Biochemist: The target is a cupin 2 conserved barrel domain protein from Flavobacteriales, possibly one domain of it. The site spans strands and neighboring loops, and the binder is a 76-residue minibinder.

Target: MAEIKHLNSLHRTDKQLSVSILFEGKEGVTRSLYLKKDGLLPEHTTAIPAVLLCVTGKVTYEDEKGCQVVLEPGNFQNIEPNIKHWVKSFEDSQLLLMK

Starting binder: SRVAAIKRLLKNGSPEERREAREELIAYIRYLRSRGLLSAEDRREDLEGKELISDLVIEAAAEGESEALARYKANQ

This is the structural model for those sequences.
Amino acid sequence: MAEIKHLNSLHRTDKQLSVSILFEGKEGVTRSLYLKKDGLLPEHTTAIPAVLLCVTGKVTYEDEKGCQVVLEPGNFQNIEPNIKHWVKSFEDSQLLLMK
Amino acid sequence: SRVAAIKRLLKNGSPEERREAREELIAYIRYLRSRGLLSAEDRREDLEGKELISDLVIEAAAEGESEALARYKANQ
Repeated sequence: MAEIKHLNSLHRTDKQLSVSILFEGKEGVTRSLYLKKDGLLPEHTTAIPAVLLCVTGKVTYEDEKGCQVVLEPGNFQNIEPNIKHWVKSFEDSQLLLMK
Repeated sequence: SRVAAIKRLLKNGSPEERREAREELIAYIRYLRSRGLLSAEDRREDLEGKELISDLVIEAAAEGESEALARYKANQ
């Protein structure tokens, strides 16, 4: 039986950062990320191209090359392979990370 | 392959097996780094290993696991 689901159902809201798989395809994966206000997705790299999309809330995307942008709902940022980056939230935020 | 075996344990293993698989993956990546095999040249297993470390950093942060694991990954 098919039913409508909401991204919120994938997360426990008692953590500063929650990560869940939304969709695992044959070639890649999309993860749902929930950050509480003042949350942090710590410094890391990805070996393949990725997209970070803001669904709700407001976050900054920053990287070691000096990129610093604010993502509001509907905004997305391309993440370059092997570039150190991190994400900080200004408020409770729901994101999609697509690889 | 070695990476494929690690992935299976991370997905289906007991808590202890998953902990050991994480340690094995970190040791493997440290080995590749020491050999200069973490270059821009893409070998399939190298890419999968790098991506598993990326996932481990995210998962560790989300689960509140050891700061040491997160810091180790951040120094790649």

Structural biologist: Every structure and binding outcome we discuss is a model's prediction, not a measurement. Each round mutates the best binder so far, the reference. Initially that is the starting design, which has no reliable placement on the target.

Biochemist: Round one is E51→N in helix 3 and L69→F in helix 4, neither with known contacts. Where does the variant land relative to the reference?

Structural biologist: Below it, as predicted. It still has no dependable pose, so contacts cannot explain the drop.

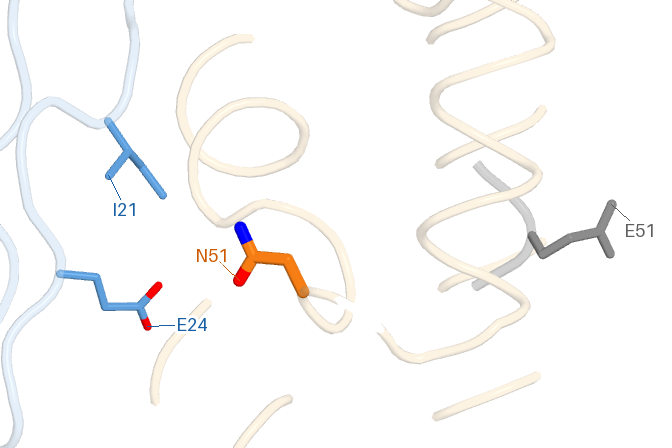
E51→N near target I21 and E24, with the old side chain gray, the new one orange and target residues blue. Here and below, any dashes link polar atoms that lie close in one sampled model; only those that persist from model to model count as bonds in the text.

Biochemist: Next come L9→R in helix 1, E24→A in helix 2 and Y72→L in helix 4, again without known contacts. Should this variant bind worse?

Structural biologist: No, it is predicted to bind far better, and becomes the reference. The binder now settles with helix 3 along the site. None of the new residues steadily touches the target, so the benefit may come through the binder's own fold, and no single mutation can be credited.

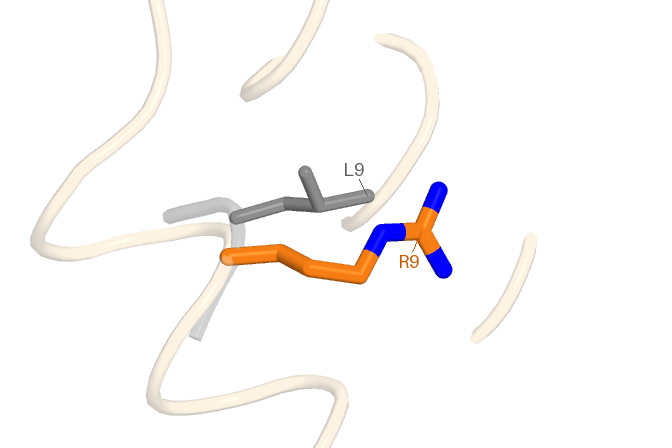
L9→R, with no target residue close enough to draw.

Biochemist: Now A62→I and Q76→L. A62, in helix 3, rests against target L17, while Q76, in the terminal loop, hydrogen-bonds to target T45, including its backbone. Which binds more strongly, variant or reference?

Structural biologist: The reference, by a wide predicted margin. The variant has no trustworthy pose. Isoleucine may crowd a snug spot, and leucine's side chain cannot hydrogen-bond.

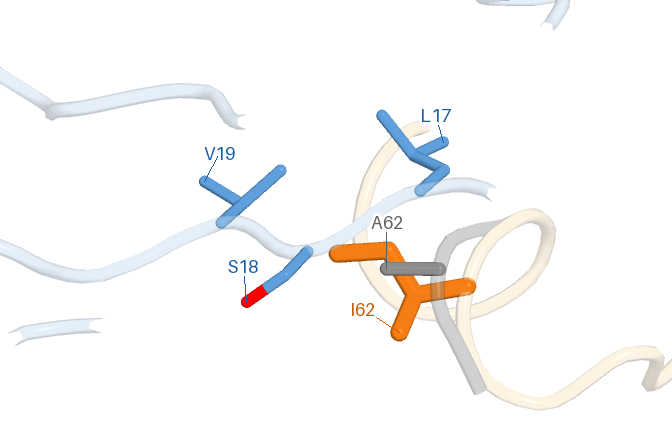
A62→I beside target L17, S18 and V19.

Biochemist: Take A61→L and A62→K, where the helix 3 alanines meet target P42 and L17 respectively. True or false: the binder no longer binds as well.

Structural biologist: True, it is expected to bind much less well, with no settled placement. I infer that small side chains let this end of the helix lie close to the target.

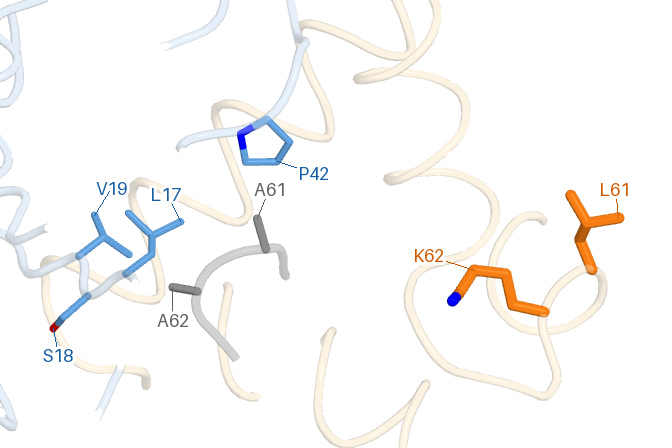
A61→L and A62→K near target L17, V19 and P42.

Biochemist: K7 in helix 1 grazes target E24. In helix 3, L47 lies against target A47, and S54 hydrogen-bonds to the target's T45 backbone. What happens with K7→F, L47→M and S54→A?

Structural biologist: Predicted binding gets much weaker, and the pose becomes uncertain. Alanine lacks serine's hydroxyl, a plausible cause, though the other mutations may contribute.

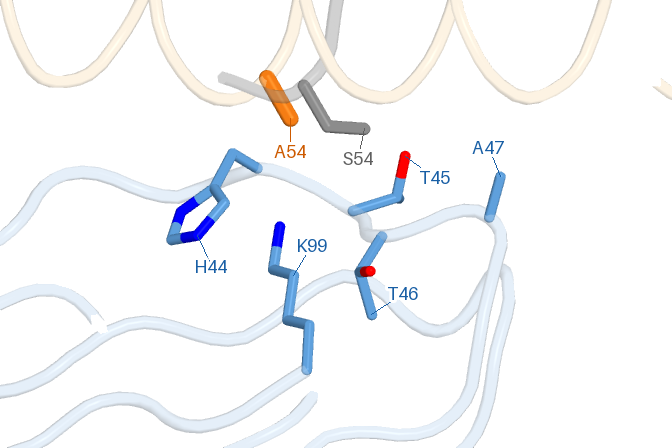
S54→A near target H44, T45 and T46.

Biochemist: Then S54→T, A62→Y and Q76→L. S54 and Q76 both bond to target T45, and A62 touches target L17. Where does this one land?

Structural biologist: Far below the reference in the prediction, with no clear docking. Threonine keeps a hydroxyl but adds a branch, tyrosine may be too bulky, and leucine gives up a polar side chain. Their effects cannot be separated.

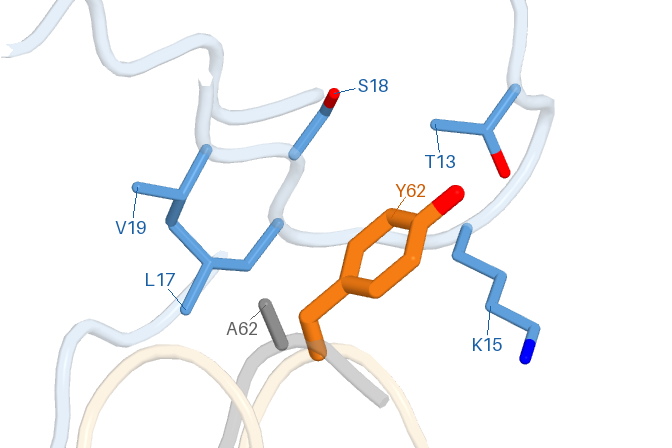
A62→Y near target K15, L17 and V19.

Biochemist: A5→E in helix 1 and S66→E in helix 4 replace residues with no steady target contact. Should we expect worse binding?

Structural biologist: No, about the same, and the reference stays. Neither glutamate engages the target, which probably explains why the added charge is tolerated.

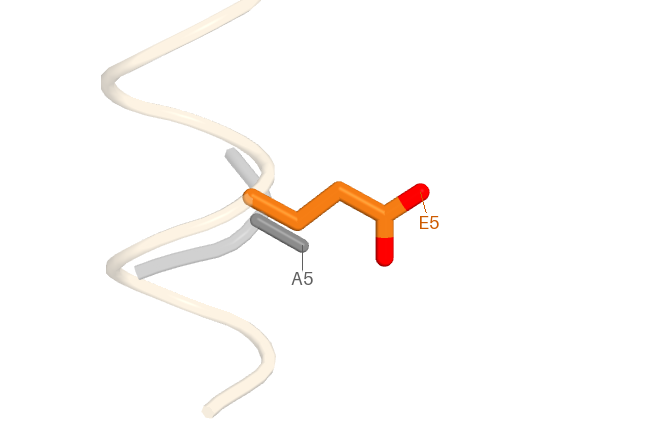
A5→E, with no target residue near enough to show.

Biochemist: Consider E51→Q, D55→E and K73→L. E51 bonds to the target's A47 backbone, packs against its I48 and K99, and forms a salt bridge with that lysine. D55, in helix 3, pairs with target R31 and K99. K73, in helix 4, bonds to the target's E43 backbone. Which ranks higher?

Structural biologist: The reference is predicted to be far stronger. Q51 merely packs against target A47 and I48, E55 keeps only target R31, and L73 trades its hydrogen bond for contact with target H44. Binder Q76 gains packing on target T45, while binder I58 leaves target H44. Losing the salt bridges to target K99 with nothing in their place is probably costly.

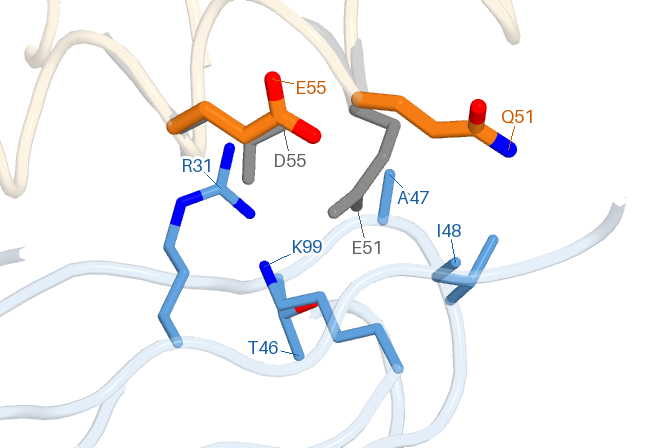
E51→Q and D55→E near target R31, I48 and K99.

Biochemist: Now K50→S and S54→Y, both in helix 3. K50 leans on target A47, and S54 bonds to the target's T45 backbone. True or false: binding suffers.

Structural biologist: True, the modelled loss is large, and no convincing pose remains. Tyrosine's hydroxyl sits at the end of a large ring, so it probably cannot stand in for serine against this loop.

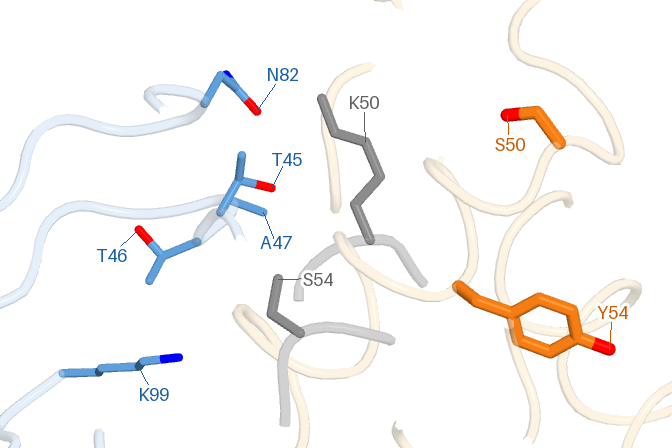
S54→Y and K50→S near target T45, T46 and A47.

Biochemist: What happens with K7→A, E20→Q in helix 2 and D42→E in helix 3? K7 brushes target E24, and the others have no stable contact.

Structural biologist: Computed binding falls sharply. A7 and Q20 make no steady contact, but E42 reaches target H44 and the T45 backbone. Binder E59 and A62 gain target R31 and V19 respectively. Meanwhile, binder E63 loses its salt bridge to target K15, and binder K73 and Q76 lose their bonds to the target's E43 and T45 backbone. The new contacts may come at the expense of better ones.

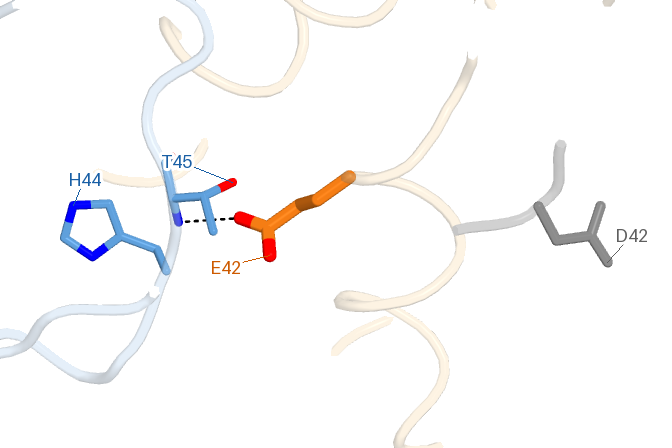
D42→E beside target H44 and T45.

Biochemist: Next are L47→Q, K73→T and Q76→I, whose original residues contact target A47, E43 and T45 respectively. Where does the variant fall?

Structural biologist: Far below the reference, the model says. Q47 bonds to the target's A47 backbone and binder S54 to target K99, but T73 only skims target E43, and I76 has no lasting contact. The binder's tail seems to need long polar side chains to hold this loop.

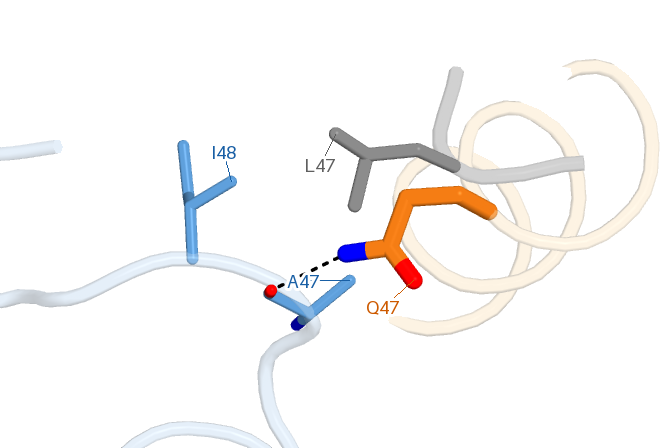
L47→Q beside target A47 and I48.

Biochemist: Take E51→M and L69→N. E51 engages target A47, I48 and K99, while L69 just brushes target P42. Should this bind worse?

Structural biologist: Yes, far worse by prediction, without a reliable pose. Methionine offers target K99 no good polar partner, and asparagine at 69 may unsettle helix 4.

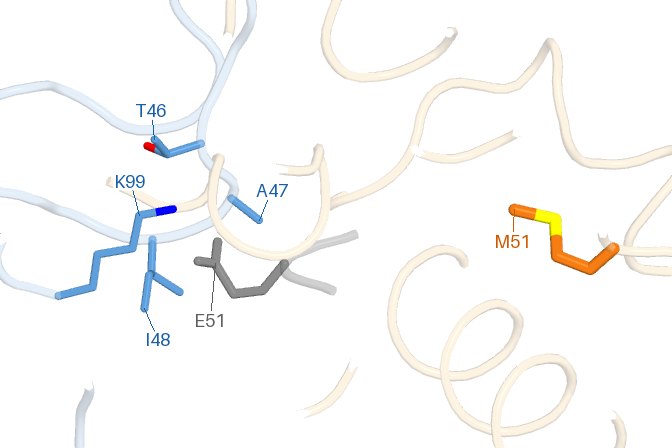
E51→M near target A47, I48 and K99.

Biochemist: Now K50→L, E51→S and L69→V. K50 rests on target A47, E51 pairs with target K99, and L69 skims target P42. Which binds more strongly?

Structural biologist: The reference, with a large predicted lead. L50 grazes target A47, V69 has no steady contact, and S51 keeps only target I48, perhaps being too short to reach K99. Binder E59 gains a salt bridge to target R31, but binder V57 loses target H44.

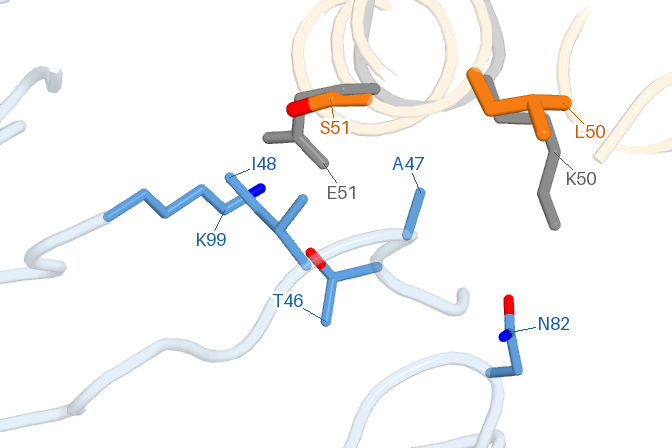
E51→S and K50→L near target A47, I48 and K99.

Biochemist: In helix 3, I58 nestles against target V19, L41 and H44, and E59 lightly touches target V19. True or false: I58→M with E59→W binds less well.

Structural biologist: True, much less well in the model, and its placement is uncertain. Flexible methionine may fill that largely hydrophobic patch less snugly, or tryptophan may crowd it.

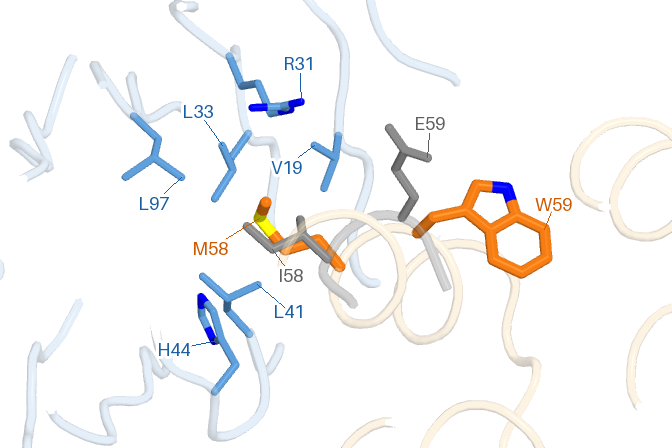
I58→M and E59→W near target V19, L41 and H44.

Biochemist: What happens with E51→K and E59→G, given E51's salt bridge to target K99 and E59's light contact with target V19?

Structural biologist: Predicted binding weakens greatly, and the pose is lost. Lysine would put positive charge beside target K99, and glycine tends to destabilize helices.

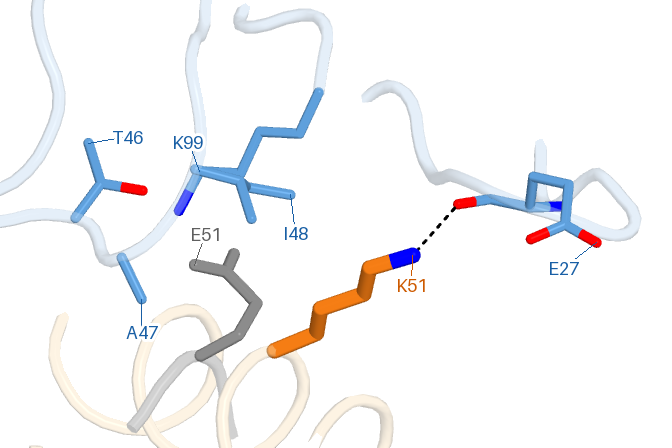
E51→K near target I48 and K99.

Biochemist: Then L47→A, D55→F and I58→P. L47 meets target A47, D55 pairs with target R31 and K99, and I58 covers target V19, L41 and H44. Where does this land?

Structural biologist: Far lower in the prediction, with no credible docking. Alanine offers less packing, phenylalanine cannot form salt bridges, and proline probably distorts the binding helix.

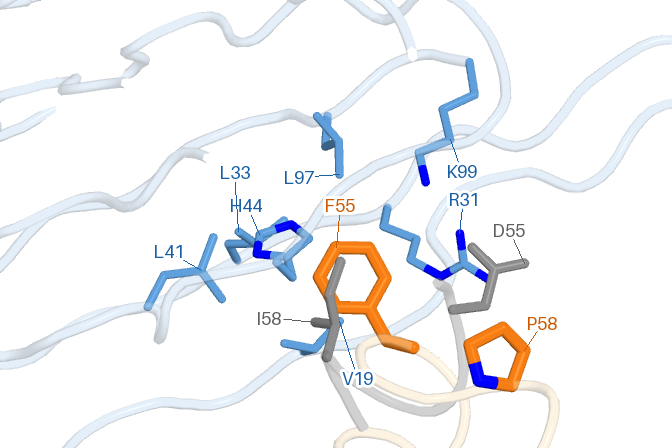
D55→F and I58→P near target V19, R31, L41 and K99.

Biochemist: Now K50→M and E51→N. K50 lies against target A47, and E51 engages target A47, I48 and K99. Should this variant bind worse?

Structural biologist: No, it is predicted to bind better, and becomes the reference. M50 only grazes target A47, but N51 packs against target I48 and hydrogen-bonds to target K99, and binder L47 now reaches target I48 too. A hydrogen bond apparently can replace that salt bridge, whereas Q51 and S51 make neither. Still, neither mutation is isolated, and E51→N is also part of round one's loss, with a different partner mutation in an undocked binder.

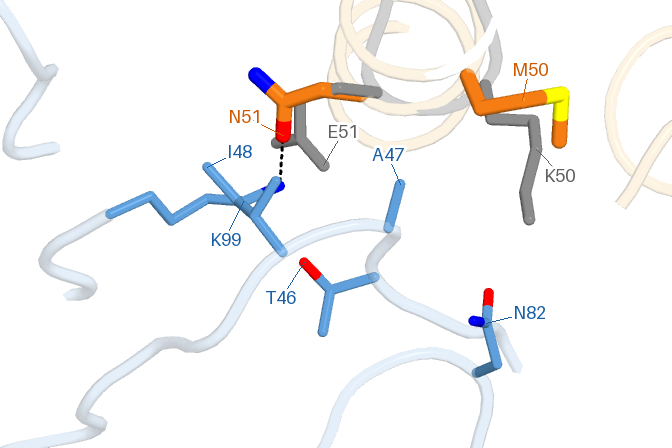
E51→N and K50→M near target A47, I48 and K99.

Biochemist: Which design is best overall?

Structural biologist: That one, carrying L9→R, E24→A, Y72→L, K50→M and E51→N. It is predicted to bind far better than the start, with a confidently modelled interface.

Final binder: SRVAAIKRRLKNGSPEERREAREALIAYIRYLRSRGLLSAEDRREDLEGMNLISDLVIEAAAEGESEALARLKANQ

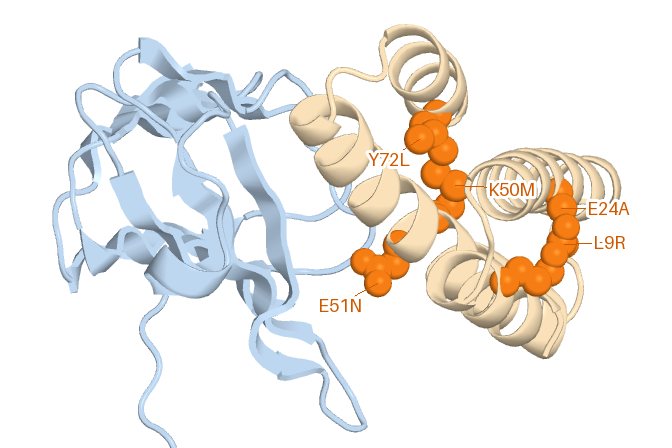
The final complex, with the target pale blue, the binder pale orange and side chains that differ from the start as orange spheres.

Biochemist: So what does this target want from a binder?

Structural biologist: The predictions favor a close-fitting helix 3, although mutations always come in groups, so individual preferences are inferences. Hydrophobic binder residues supply the packing: L47 on target A47 and I48, V57 on target H44, and I58 on target V19, L41 and H44. Small A61 and A62 fit against target P42 and the L17 to V19 strand.

The target's positive charges favor polar or acidic partners: binder N51 for K99, D55 for R31 and K99, and E63 for K15. The target's loop favors hydrogen bonds, from binder S54 and Q76 to T45 and from binder K73 to the E43 backbone.

The predictions argue against bulk at binder positions 54, 61 and 62, hydrophobic replacements at 51, 55, 73 and 76, positive charge facing target K99, and proline or glycine within helix 3.